# Side-chain changes in a minibinder against an SCP2 domain-containing protein

The target was an SCP2 domain-containing protein: MAYLFPSAEWVAAFKDALNNNEAYRKSAAKWEGDFYFIVKGKGLEKPFVMYLDLWHGECREAHVVEDMSEKTPEFVIEGDIEVYKQIFEKKLDPIRALVSRKLKLKGNLGKIMRSVKATLDLVNSAASVPTTYPDS

The starting binder was: MNQYLSSSELKEAVEDRYEDGDSKEALVKLLERGREFFALRAADGDFADVYSQERADEVEAFVDAFKERIN

Modelled complex:
């Protein structure tokens, strides 16, 4: 079954994929930090916001956010749907995307850059979700 | 497949931000994060096939030169 990115169903599938990824559990074992991921661009009537609480190699919470004041996450990442697609398809490295500002970041870039394996395993988990896109 | 940040991509990102008018403080911060990133990865055996001491040295020289250039 394929899931539309972005959608609530995709976010739920991503949480499951992440929590079943042993590589992520190991590489992110010491990670403590939560995120908003904002997806914008063509095919979307409005920006889509998802919340992820990433803690010690697990995703404790993941859901669609309608009101951004609901949480005060340590990191806010924002990008065009095409940028997320390129990252999931392994055409763009996530650290490259952040450093070049193809993904905008509010939060400590250095903390993310010190956690390269965890970042790659997070992306690999997302890439493992069978995914469809609005314009492709 | 371009899965990893390269030294040339870091350099390009710094130059682009400089041309976009980023403050000296913001540029120095990115330069120091880049220096740390490559140094830590060169010392990490798990990344030895991607991040070498040669690349870390290259980044170190770039950081020093760029800081002097904008100072």
């Amino acid at each position: 079954m394929a899931y539309l990115f972005p959608s609530a169903e995709w976010v739920a599938a991503f949480k499951d994929a992440l929590n079943n990824n042993e590589a992520y559990r190991k590489s992110a074992a010491k990670w403590e930090g939560d995120f908003y991921f904002i997806v914008k661009g063509k095919g979307l009537e409005k920006p889509f916001v998802m919340y992820l609480d990433l803690w010690h190699g697990e995703c404790r919470e993941a859901h669609v956010v309608e009101d951004m004041s609901e949480k005060t996450p340590e990191f806010v990442i924002e990008g065009d749907i095409e940028v997320y697609k390129q990252i999931f398809e392994k055409k763009l490295d996530p650290i490259r995307a952040l450093v070049s500002r193809k993904l905008k970041l509010k939060g400590n870039l250095g903390k993310i850059m010190r956690s390269v394996k965890a970042t790659l395993d997070l992306v690999n988990s997302a890439a493992s979700v069978p995914t469809t896109y609005p314009d492709s | 497949m371009n899965q990893y940040l390269s030294s040339s991509e870091l350099k390009e990102a710094v130059e682009d931000r400089y041309e976009d008018g980023d403050s000296k403080e913001a540029l120095v911060k990115l330069l120091e994060r880049g220096r740390e990133f490559f140094a830590l990865r060169a010392a990490d055996g798990d990344f030895a096939d991607v991040y070498s001491q040669e690349r870390a040295d290259e980044v170190e020289a770039f950081v020093d030169a760029f800081k002097e250039r904008i100072n």

All structures and outcomes described here were predicted by computation, and none was measured.

## Asparagine in place of Gln3, leucine in place of Arg17

These two changes, applied to the starting binder, yielded a looser predicted binder. Gln3, in a loop, had only grazed target Asp93 and Leu120, whereas Arg17, in helix 1, had hydrogen-bonded to the target backbone at Leu98 and Val99. The mutant could not be placed reliably on the target, and the starting design remained the baseline.

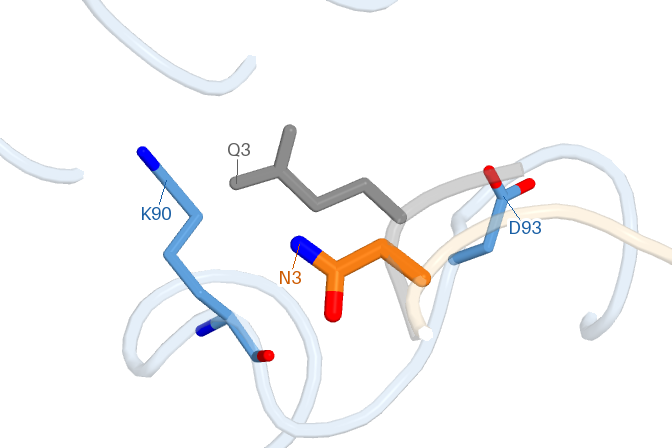
Asparagine (orange) in place of Gln3 (gray), with target Lys90 and Asp93 in blue. Dashes in these pictures mark polar contacts in a single prediction; the text goes by what most predictions agree on, which may be fewer bonds.

## Arginine in place of Glu36, phenylalanine in place of Leu40

This pair in helix 2 was of interest because it impaired predicted binding. Glu36 had formed a salt bridge with target Arg114, while Leu40 had no steady contact. No dependable binding position emerged. Facing one arginine with another was a plausible cause, although neither change was tested alone.

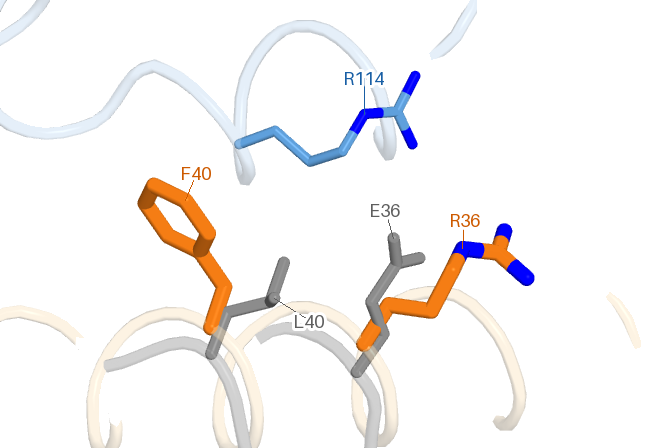
Arginine in place of Glu36 and phenylalanine in place of Leu40, with target Arg114.

## Proline in place of Leu30, leucine in place of Phe37

Compared with the baseline, the binder carrying both changes showed a loss of predicted affinity. Leu30 had brushed target Leu109, and Phe37 had rested against target Met113 and Val116. The mutant's placement was uncertain: proline may have distorted helix 2, or the smaller leucine may have covered less hydrophobic surface.

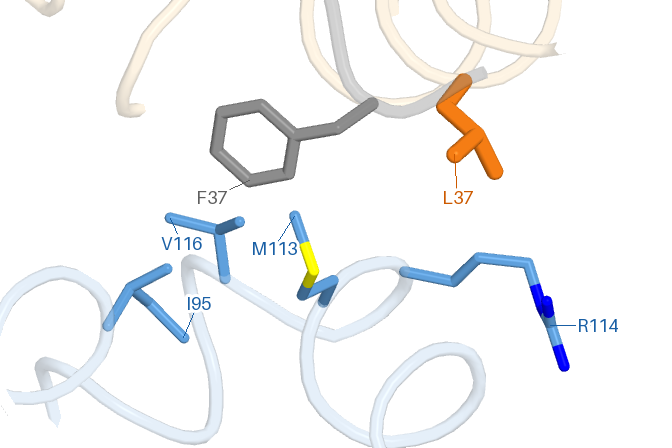
Leucine in place of Phe37, overlaid on the baseline's pose, with target Met113 and Val116.

## Glycine in place of Arg17

Glycine in place of Arg17 yielded a looser binder in the prediction, with no well-defined complex. The change removed a side chain that had lain against target Arg101 and donated hydrogen bonds to the target backbone. Those contacts may have outweighed the repulsion between the arginines, though glycine could also have destabilized helix 1.

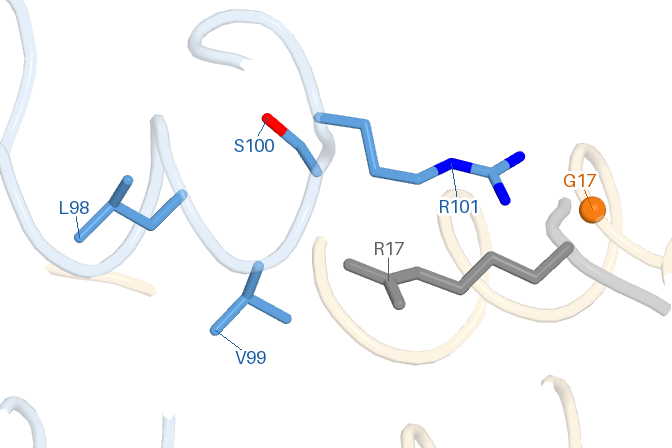
Glycine in place of Arg17, with target Leu98, Val99 and Arg101.

## Glutamate in place of Arg17, phenylalanine in place of Leu40

This combination merited attention because it weakened modelled binding, leaving the binder's position unresolved. Glutamate might have complemented target Arg101, but it could not donate arginine's hydrogen bonds. That explanation fitted all three replacements of Arg17, although Phe40 may have contributed here.

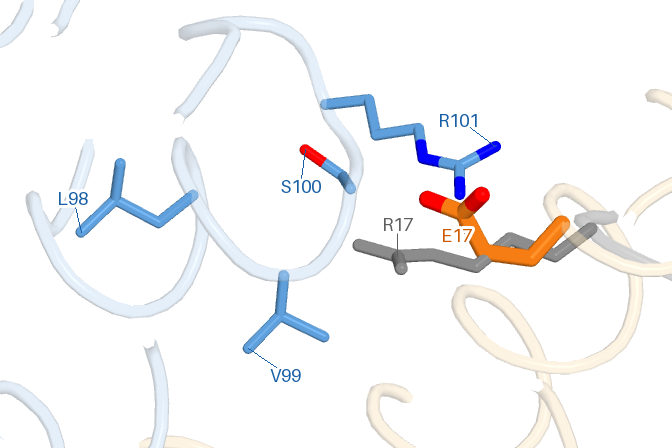
Glutamate in place of Arg17, overlaid on the baseline's pose, with target Leu98, Val99 and Arg101.

## Arginine in place of Asp46

Relative to the baseline, the binder with arginine in place of Asp46 lost predicted affinity. The loop aspartate had formed a salt bridge with target Lys117. Reversing its charge probably turned attraction into repulsion, though the mutant gave no trustworthy complex to inspect.

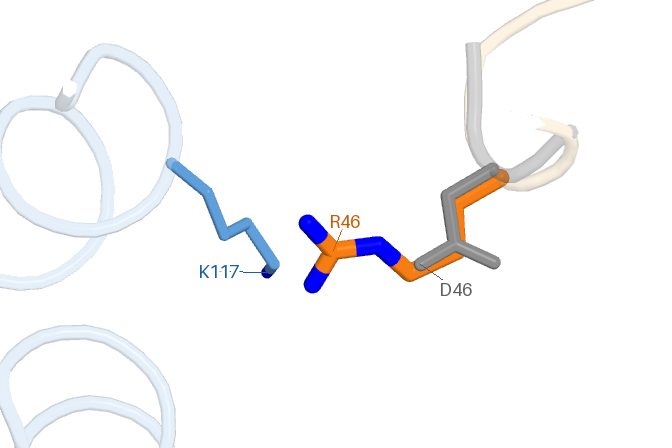
Arginine in place of Asp46, with target Lys117.

## Aspartate in place of Arg33

Aspartate in place of Arg33 yielded a far tighter predicted binder. The arginine, in helix 2, had touched target Gly110 while holding a positive charge near target Arg114. Aspartate kept the Gly110 contact, hydrogen-bonded to its backbone and presumably relieved the repulsion. Elsewhere, binder Lys29 gained a hydrogen bond to target Asn108, and binder Phe37 and Phe47 reached target Ile95 and Leu120, respectively. This mutant became the baseline.

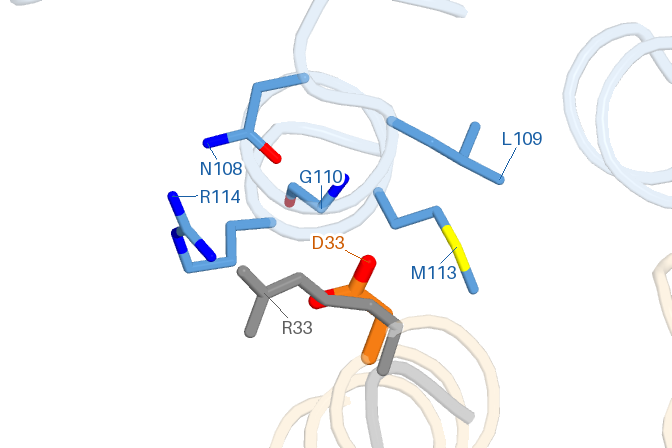
Aspartate in place of Arg33, with target Asn108, Gly110 and Arg114.

## Tryptophan in place of Gly34

Tryptophan in place of Gly34 was instructive because it severely impaired predicted binding. The glycine, in helix 2, had been in glancing contact with target Met113. The mutant found no convincing fit, suggesting that there was too little room for an indole ring.

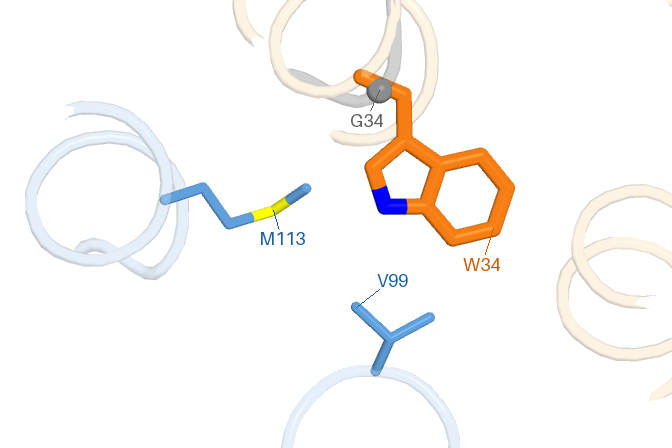
Tryptophan in place of Gly34, overlaid on the baseline's pose, with target Val99 and Met113.

## Asparagine in place of Gln3, aspartate in place of Glu9

Compared with the baseline, the binder carrying these two shorter side chains showed a gain in predicted affinity. Gln3 had skimmed target Asp93 and Arg96, whereas Asn3 hydrogen-bonded to the backbone of target Lys90 and nestled against the loop from Lys91 to Asp93. In helix 1, Asp9 retained glutamate's packing and salt bridge with target Arg96. The new loop contacts offered an explanation, but neither change could be credited alone. Both were carried forward.

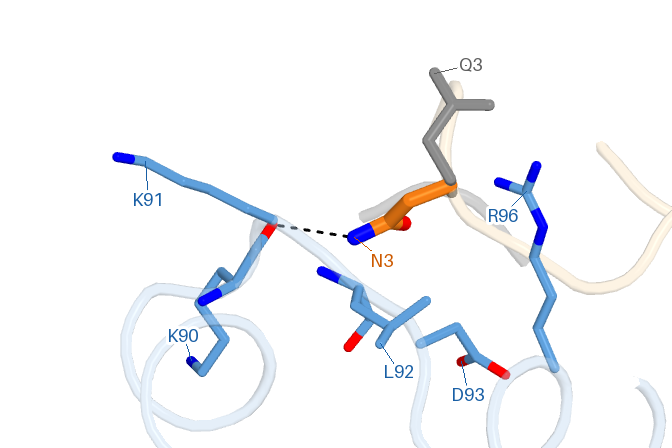
Asparagine in place of Gln3, with target Lys90, Lys91, Leu92 and Asp93.

## Methionine in place of Tyr4

Methionine in place of Tyr4 yielded a tighter modelled binder and joined the baseline. Both side chains at this loop position made only marginal contact with target Asp93 and Arg96, so the contacts did not explain the gain.

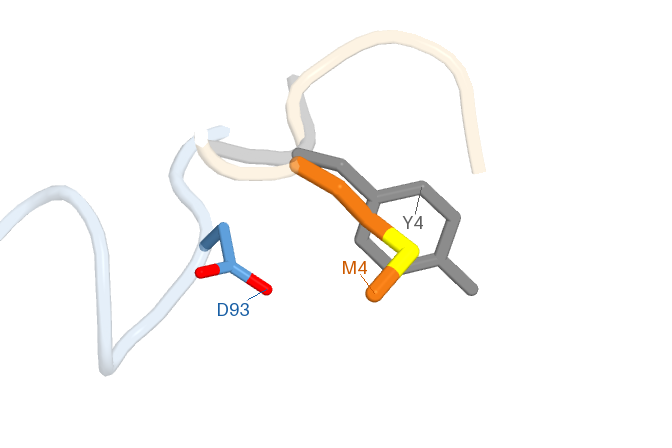
Methionine in place of Tyr4, with target Asp93.

## Tryptophan in place of Asp9

Tryptophan in place of Asp9 deserved a look because it greatly weakened predicted binding. The ring lay against target Arg96 and Val99, but the salt bridge was gone. Binder Asn3, Leu5 and Asp20 also lost their respective interactions with target Lys91, Val99 and Arg101. New packing, including binder Leu40 against target Arg114, apparently could not compensate.

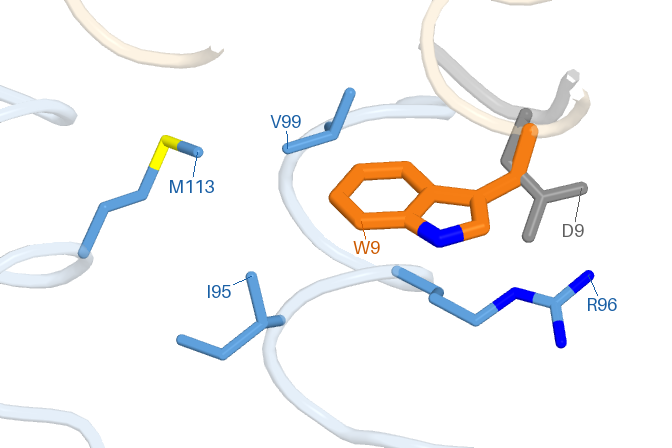
Tryptophan in place of Asp9, with target Arg96 and Val99.

## Methionine in place of Phe37, serine in place of Asp44

Against the baseline, this double mutant showed a loss of computed affinity. Met37 still touched target Met113 and Val116, but Ser44 lacked the loop aspartate's salt bridge to target Lys117. Binder Asp20 also lost its bridge to target Arg101, although binder Asp33 gained one to target Arg114 and binder Arg17 gained a hydrogen bond to the target's Leu98 backbone. The missing ring, the missing charge or both could have been responsible.

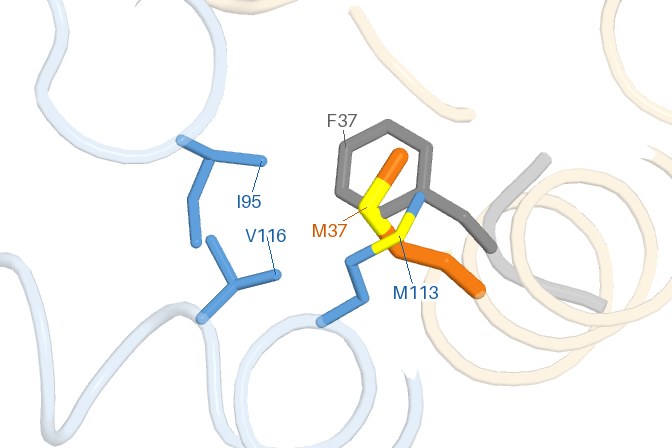
Methionine in place of Phe37, with target Ile95, Met113 and Val116.

## Phenylalanine in place of Asn3

Phenylalanine in place of Asn3 yielded a looser predicted binder. Asparagine had hydrogen-bonded to the target backbone at Lys90 and Lys91, while phenylalanine merely grazed target Asp93. Binder Leu5 gained contact with target Ile95, but binder Asp20 and Phe47 lost target Arg101 and Val116, respectively. The target loop seemed to prefer a small polar partner.

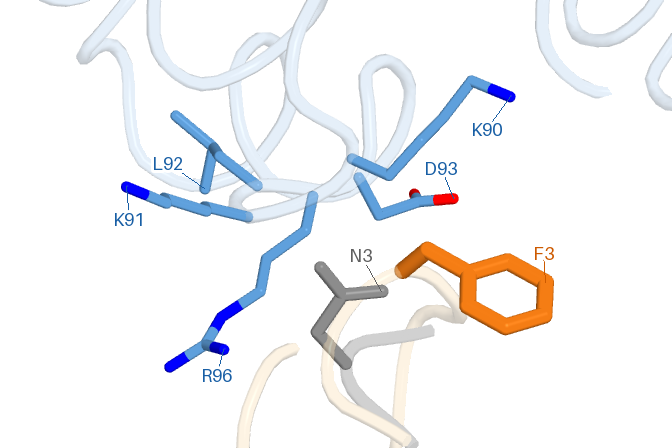
Phenylalanine in place of Asn3, with target Lys90, Lys91 and Asp93.

## Valine in place of Leu5

Valine in place of Leu5 was notable because it impaired modelled binding. Valine kept this loop position's contacts with target Arg96 and Val99 and added Ile95, so the contacts alone did not account for the loss.

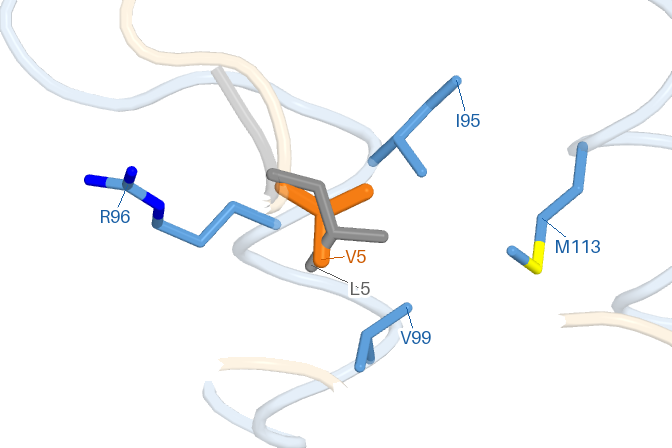
Valine in place of Leu5, with target Ile95, Arg96 and Val99.

## Glutamate in place of Asp22

Compared with the baseline, the binder with glutamate in place of Asp22 showed essentially unchanged predicted affinity. Either acid formed a salt bridge from this loop to target Arg101, suggesting that length mattered little. Asp22 was retained.

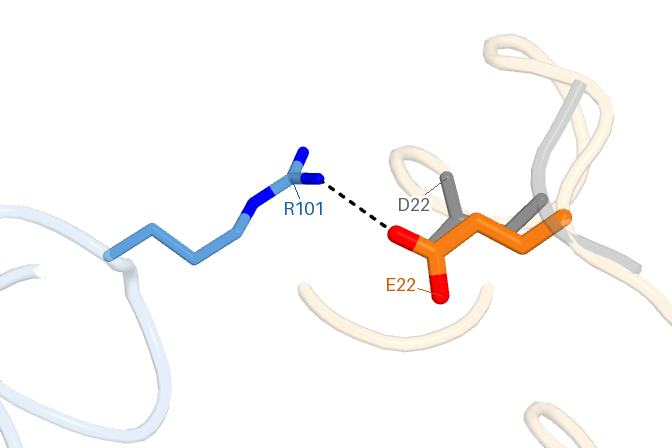
Glutamate in place of Asp22, with target Arg101.

## Phenylalanine in place of Asp9, glycine in place of Asp22

Together, these changes yielded a far looser predicted binder. Both acids' salt bridges, to target Arg96 and Arg101, disappeared. Phe9 leaned on target Arg96 and Val99, while binder Leu5 lost its contact with that valine. The result echoed tryptophan at position 9, although the share due to glycine was unknown.

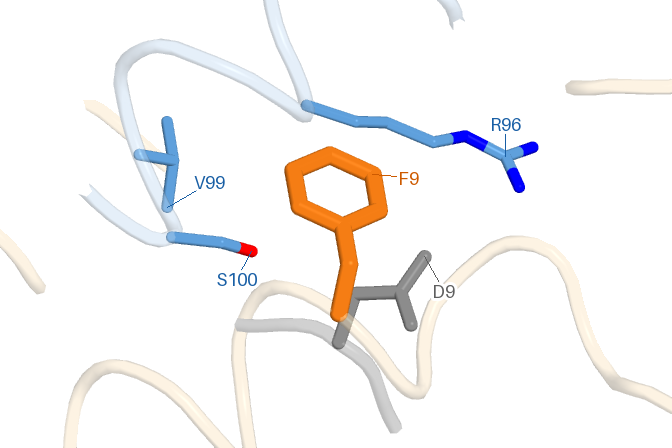
Phenylalanine in place of Asp9, with target Arg96, Val99 and Ser100.

## The best design and what the predictions favored

The best design carried Asn3, Met4, Asp9 and Asp33, and was predicted to bind far better than the start, with a well-defined interface.

Its sequence was: MNNMLSSSDLKEAVEDRYEDGDSKEALVKLLEDGREFFALRAADGDFADVYSQERADEVEAFVDAFKERIN

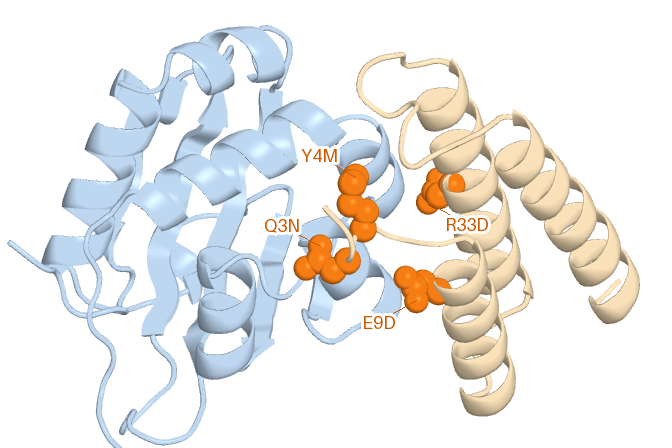
The final complex, with the target pale blue, the binder pale orange and the side chains differing from the start as orange spheres.

The predictions favored acidic side chains facing the target's positive charges: binder Asp9 at Arg96, Asp20 and Asp22 at Arg101, Glu36 at Arg114, and Asp44 and Asp46 at Lys117. They also favored hydrogen bonds to the target backbone, supplied by binder Asn3, Arg17 and Asp33. Nonpolar packing came from binder Leu5 and Ala13 against target Val99, and from binder Phe37 and Phe47 across target Met113, Val116 and Leu120. Methionine outranked tyrosine at binder position 4, and leucine outranked valine at 5, for reasons the contacts did not reveal.

In the binder, the predictions disfavored arginine at 33 or 46, an aromatic ring at 3 or 9, tryptophan at 34 and the removal of Arg17. Arginine at 36, proline at 30, phenylalanine at 40 and replacements of Phe37 also fared poorly, but were seen only alongside other changes.